Biochemist: How does a binder cover a site where greasy side chains lie among charged ones that are costly to strip of water? The target is an HTH cro/C1-type domain-containing protein from Alteromonas, and the design is an 84-residue minibinder.

Target: MERGNKALAELIKQRRTSFDLSQEEVAESAGMSLRSYQYLEAGNTKITMDKEVRLMRVMRKVYIKKTGFILDEEKDNESIATAIKDLFLRLLKS

Starting binder: MKLKIPKTKEEKIELLKQLKELFEKFEDNPDPDEELFEAFDNLAEVTDKAIHTGEFGKEFRILYLYFELYVFKKRKEYLKRKAQ

Structure prediction before any mutation:
């Protein structure tokens, strides 16, 4: 099935609400006006792959900040992979 | 793979196993292609919905954030290679 602007906008909205983030918080962190973000989230703009990826990163940053959880975004991929492996071990009770 | 919100313990474990298998494919492939990124995007839709269940808790949400970051960095590299 084709991913249109409405489908991408809905995914972005679901992720934002899942992380208890306001539209204002996401817009500020993304360097967008609130109006521009609301227009995007309503499915009224073209959402490129680059913009989708950037917004997912921004929402992650805001969520980490709000929860007080420390996630070092500047870590290299090997350090991130180690953290992922540790979490899989914990969650799968290996 | 069917995209549904896991409800049972077995369904939650299966989602975790699928995420783990996908992560291992990213680890084994230093230059992922669009097929691998598409597989991640499909699982991300299910995972976003699953976060609302509350059944996975905070460690699962953190795992997902790390996995997103990991894939995000690889996707940036992929896009740069395609732009060359």

Structural biologist: The structures and binding effects here are all a prediction model's presumably sensible guesses, not measurements. Each variant changes the parent, meaning the best binder so far, and is compared with it.

Biochemist: What does L63M do?

Structural biologist: Binder Leu63, in helix 3, rests against target Ile84, Leu87, Phe88 and Leu91. The substitution is predicted to be harmless, without benefit, so the parent stays. Methionine loses Ile84 but keeps the rest, suggesting that this patch accepts either aliphatic shape.

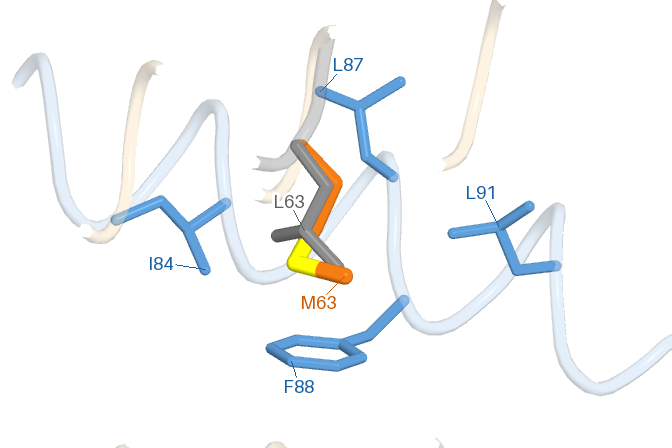
L63M beside target Ile84, Leu87, Phe88 and Leu91, with the old side chain gray, the new one orange and target residues blue. Here and below, any dashes link polar atoms that lie close in one sampled model; the discussion ignores those that don't recur across predictions.

Biochemist: And I51Y, in helix 2?

Structural biologist: Binder Ile51 only grazes target Ser18. Predicted binding hardly changes, and isoleucine stays. Tyrosine lies against target Ser18 and Phe19, so extra contact need not bring a gain.

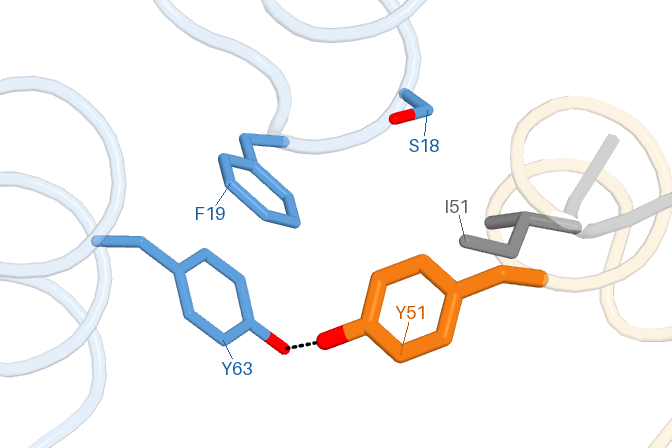
I51Y with target Ser18, Phe19 and Tyr63.

Biochemist: What about introducing a charge with L69E?

Structural biologist: Binder Leu69, in helix 3, touches target Arg60 and Ile80. Glutamate is predicted to stabilize the complex, and this variant becomes the parent. It forms salt bridges with target Arg57 and Arg60 and touches Leu71. An acid probably suits these basic neighbours better than a hydrocarbon does.

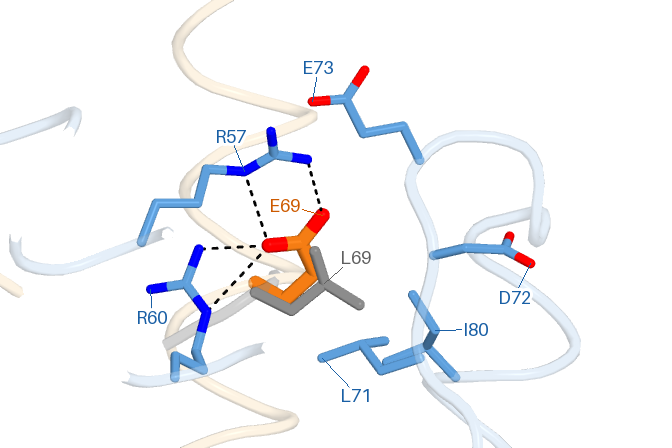
L69E with target Arg57, Arg60, Leu71 and Ile80.

Biochemist: How does H52E fare?

Structural biologist: Binder His52, in helix 2, contacts target Arg15 and hydrogen-bonds to Ser18. This substitution is expected to hurt. The variant cannot be placed reliably on the target, so contacts offer no explanation.

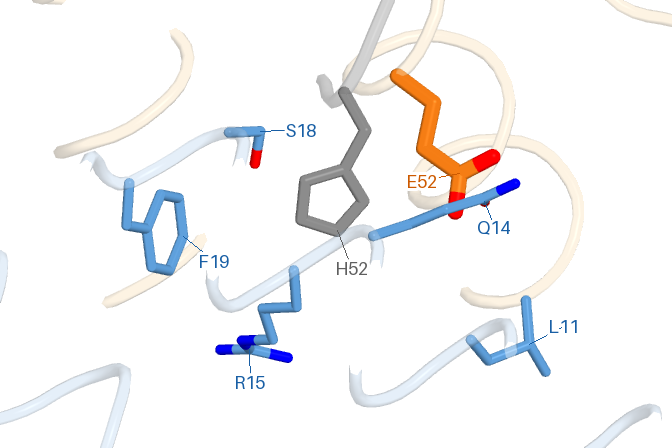
H52E laid onto the parent's pose, near target Gln14, Arg15, Ser18 and Phe19.

Biochemist: E68D keeps the charge on a shorter chain. What follows?

Structural biologist: From helix 3, binder Glu68 pairs with target Arg15 and Arg60. Shortening it is predicted to be harmful. Aspartate holds only Arg15, and binder His52 loses its hydrogen bond to target Ser18. Glutamate's extra methylene seems necessary to reach both arginines.

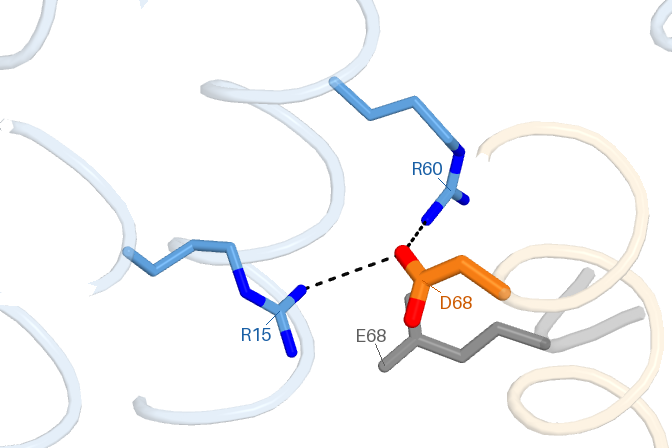
E68D with target Arg15 and Arg60.

Biochemist: And F60L?

Structural biologist: Binder Phe60, early in helix 3, leans on target Leu91. Leucine is predicted to destabilize the complex severely. No dependable arrangement emerges; the ring might support the binder's own fold as well as that contact, but this is conjecture.

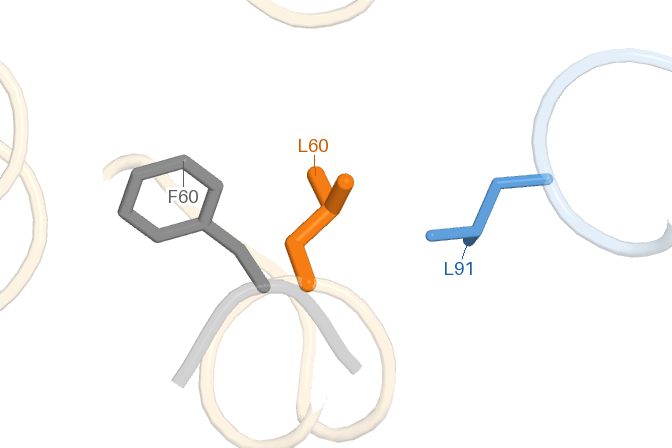
F60L with target Leu91.

Biochemist: What happens with Y70W?

Structural biologist: Binder Tyr70, in helix 3, meets target Asn77, Ile80, Ala81 and Ile84, with a backbone hydrogen bond to Asn77. Tryptophan is expected to hurt. It keeps those neighbours but loses the bond, and binder Ile62 parts from target Thr67. The larger ring may shift the helix.

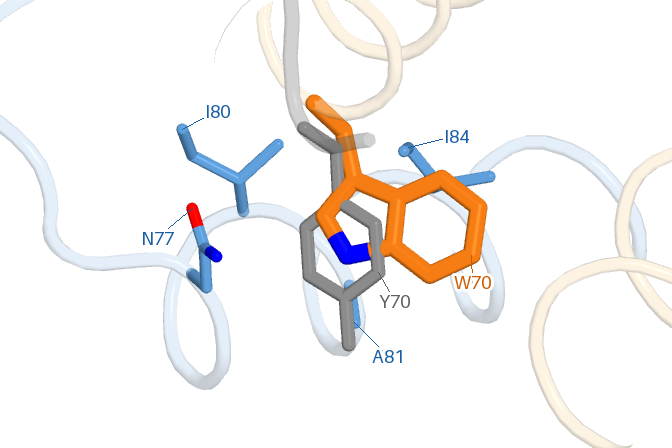
Y70W with target Asn77, Ile80, Ala81 and Ile84.

Biochemist: And Y66W, one turn earlier?

Structural biologist: Binder Tyr66 sits among target Leu71, Ala83, Ile84 and Leu87. Tryptophan here is predicted to be very harmful. Its placement is uncertain, though the double ring may be too bulky for this hydrophobic pocket.

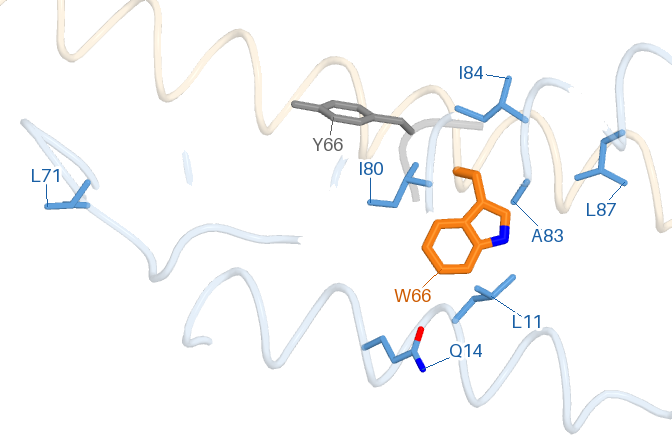
Y66W with target Leu71, Ile80, Ala83, Ile84 and Leu87.

Biochemist: What about Y66L?

Structural biologist: It replaces the same tyrosine in the same pocket. Leucine is expected to help greatly, and the parent now carries L69E+Y66L. Binder Leu66 keeps target Leu71 and Ile84, trading Ala83 and Leu87 for Ile64, Phe69 and Ile80. A compact, branched side chain probably fits better, with no hydroxyl to bury.

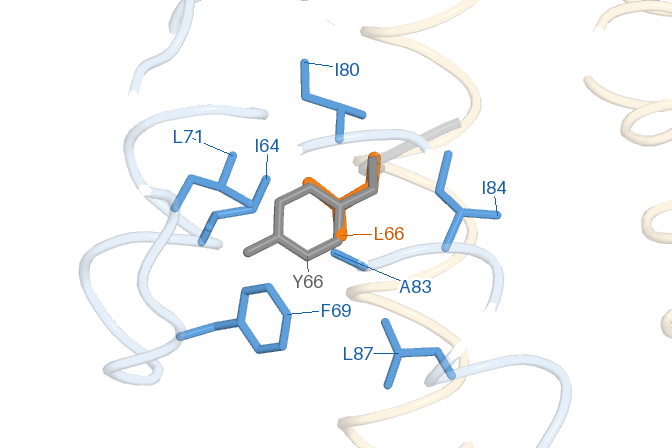
Y66L with target Ile64, Phe69, Leu71, Ile80 and Ile84.

Biochemist: What does L65A do next door?

Structural biologist: Binder Leu65 nestles against target Phe19, Arg60, Tyr63 and Ile64. Trimming it is predicted to destabilize the complex. Alanine reaches only Ile64, presumably leaving a gap.

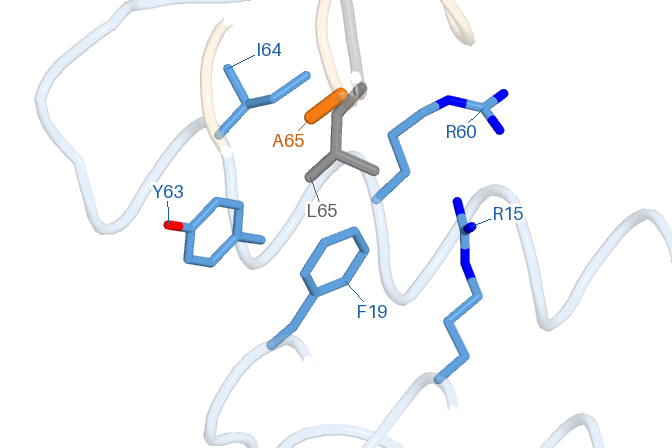
L65A with target Phe19, Arg60, Tyr63 and Ile64.

Biochemist: And K20L, in helix 1?

Structural biologist: Binder Lys20 lies along target Phe88 and Leu92. The predicted effect is neutral, so lysine stays. Leucine touches only Phe88; lysine's methylenes may already supply enough nonpolar surface.

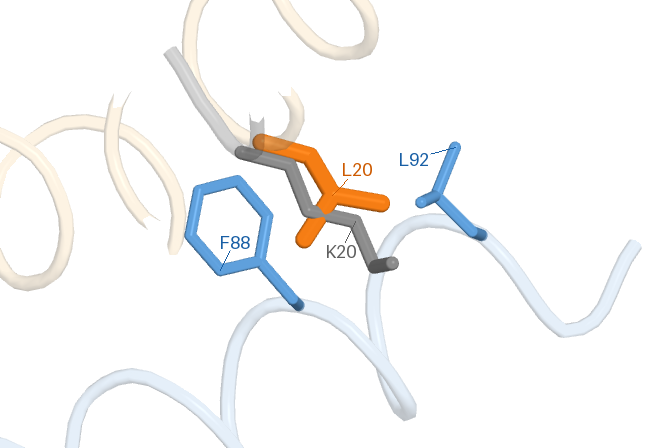
K20L with target Phe88 and Leu92.

Biochemist: How about L65V?

Structural biologist: Again, binder Leu65 contacts target Phe19, Arg60, Tyr63 and Ile64. Valine is expected to hurt. It retains those partners, but binder Glu68 loses its salt bridge to target Arg60. The shorter, beta-branched side chain may disturb nearby packing, and it generally suits helices less well.

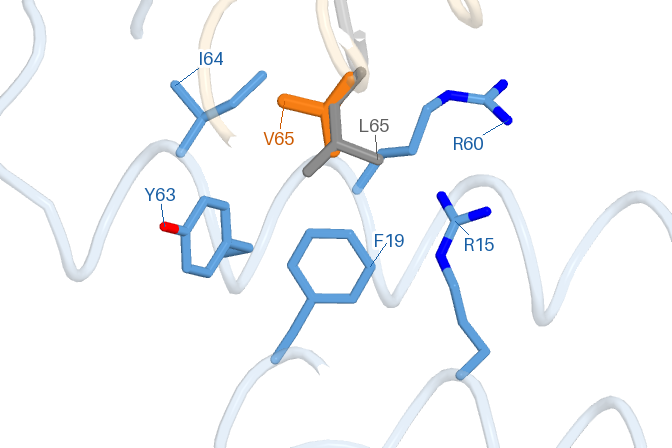
L65V with target Phe19, Arg60, Tyr63 and Ile64.

Biochemist: What comes of D48F?

Structural biologist: Binder Asp48, in helix 2, pairs with target Arg15 in the starting design but has no consistent partner in this parent. Phenylalanine is predicted to be merely harmless and is not adopted. It touches target Gln14, Arg15 and Phe19, another case of added contact from helix 2 without evident reward.

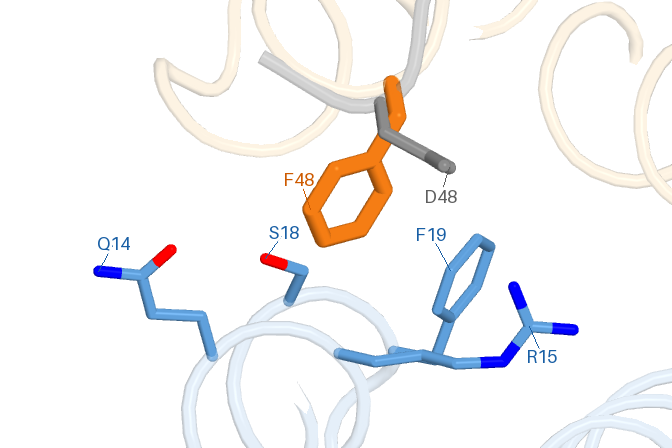
D48F with target Gln14, Arg15, Ser18 and Phe19.

Biochemist: And L66F?

Structural biologist: Binder Leu66 is surrounded by target Ile64, Phe69, Leu71, Ile80 and Ile84. Phenylalanine is predicted to destabilize the complex sharply. It gains target Ala83 but loses Phe69 and Ile80. Since it has no hydroxyl, ring size or shape is the likelier problem shared by the aromatics here.

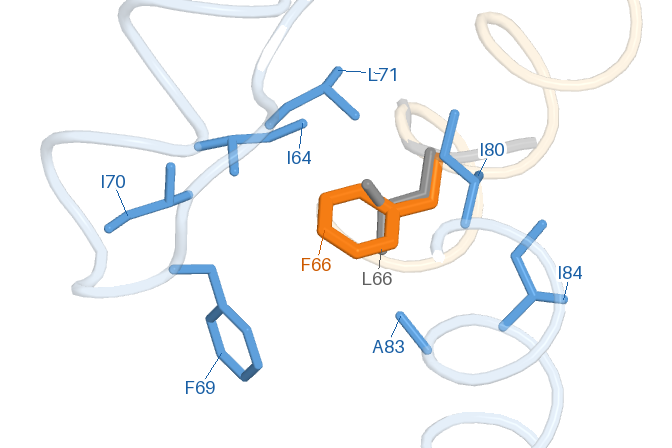
L66F with target Ile64, Phe69, Leu71, Ile80, Ala83 and Ile84.

Biochemist: What does L16V change?

Structural biologist: Binder Leu16, in helix 1, touches target Phe88, Leu91 and Leu92. Valine is expected neither to help nor to hurt, and leucine remains. The Leu91 contact disappears, perhaps tolerably because other binder residues also cover it.

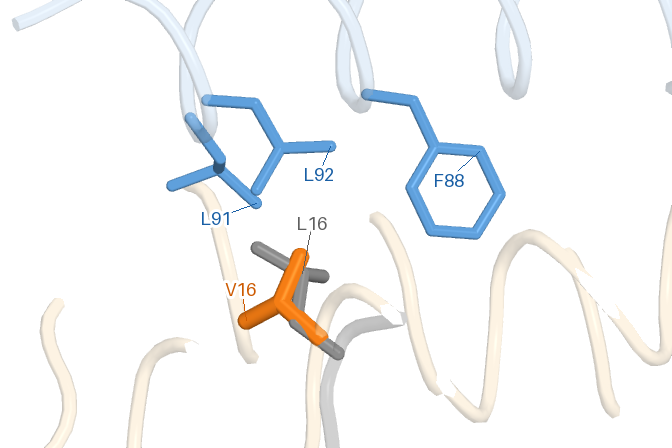
L16V with target Phe88, Leu91 and Leu92.

Biochemist: And E27M, further along that helix?

Structural biologist: Binder Glu27 forms a salt bridge with target Lys85. Replacing it is predicted to make little difference, so the parent stands. Methionine still lies against the lysine; the ion pair may be worth little where water competes for both charges.

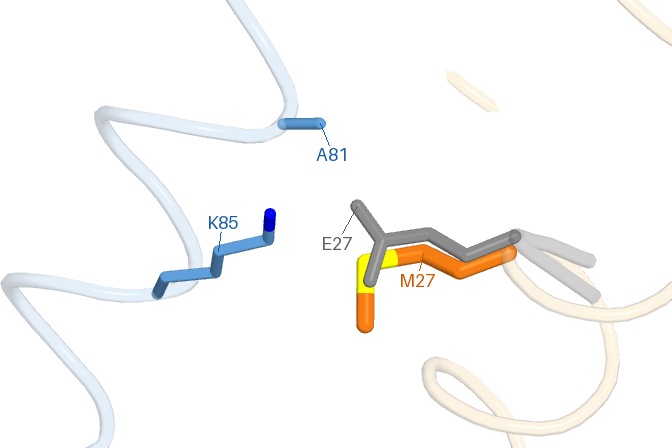
E27M with target Ala81 and Lys85.

Biochemist: How does R61K fare?

Structural biologist: Binder Arg61, in helix 3, hydrogen-bonds to the backbone of target Ser18 and touches Phe19 and Tyr63. Lysine is predicted to be helpful and joins the parent. It keeps those interactions, while binder Leu63 regains target Ile84. Its slimmer tip might let the helix settle, though its own contacts do not explain the gain.

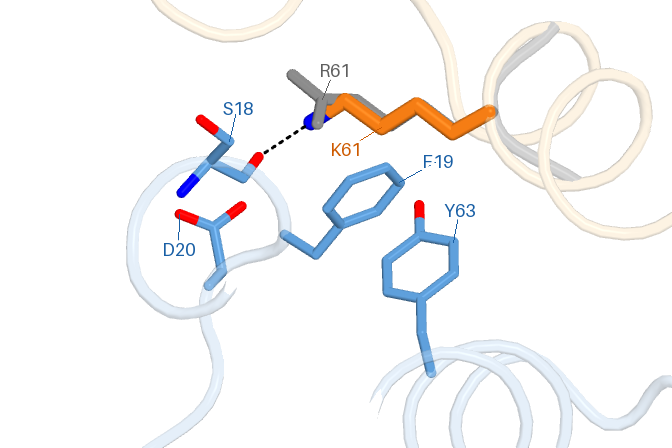
R61K with target Ser18, Phe19, Asp20 and Tyr63.

Biochemist: And L65W?

Structural biologist: Binder Leu65 still sits between target Phe19, Arg60, Tyr63 and Ile64. Tryptophan is expected to hurt badly. It picks up target Arg15 and Met59 but loses Ile64, suggesting that the ring cannot sit where leucine does.

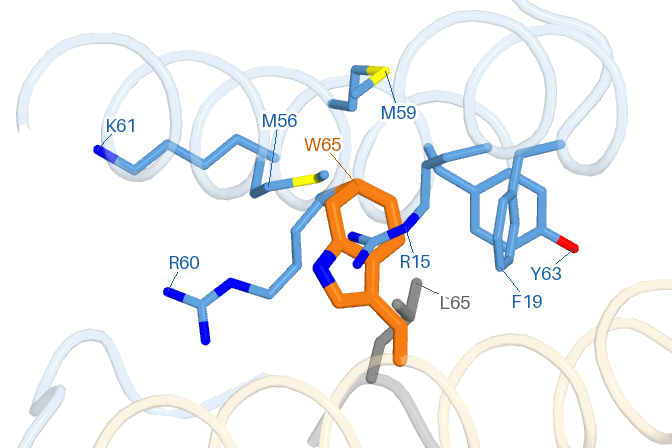
L65W with target Arg15, Phe19, Met59, Arg60 and Tyr63.

Biochemist: Which design comes out best overall?

Structural biologist: The one carrying R61K+Y66L+L69E, all in helix 3. It is predicted to bind far better than the starting design, with a confidently modelled interface.

Final binder: MKLKIPKTKEEKIELLKQLKELFEKFEDNPDPDEELFEAFDNLAEVTDKAIHTGEFGKEFKILYLLFEEYVFKKRKEYLKRKAQ

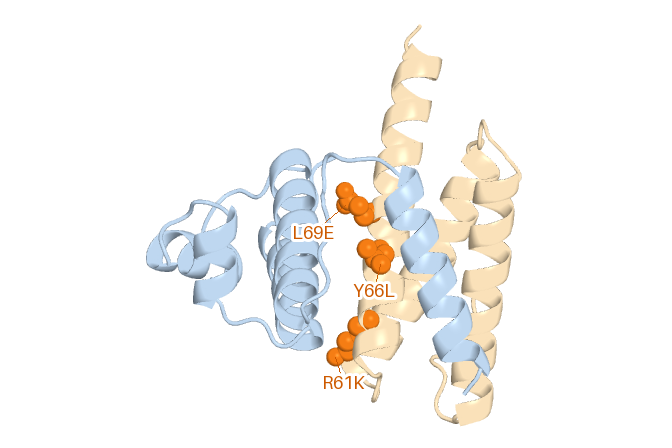
The whole final complex, with the target pale blue, the binder pale orange and the R61K+Y66L+L69E side chains as orange spheres.

Biochemist: So what does this target want from a binder?

Structural biologist: The predictions favor a helix with closely fitted hydrophobic side chains and acids beside them. Binder positions 65 and 66 both prefer leucine, the former against target Phe19, Tyr63 and Ile64, the latter among target Phe69, Leu71, Ile80 and Ile84. Glutamates at binder positions 68 and 69 meet target Arg15, Arg57 and Arg60. Elsewhere on the binder, the predictions favor lysine over arginine at 61, and keeping His52, Phe60 and Tyr70.

Helix 1 and binder Leu63 cover the patch around target Phe88 and tolerate the substitutions considered, while aromatics at binder positions 48 and 51 bring no predicted gain. In the binder, the predictions argue against shortening Leu65 or Glu68, placing glutamate at 52 or enlarging Tyr70, and most strongly against leucine at 60, tryptophan at 65 or an aromatic ring at 66.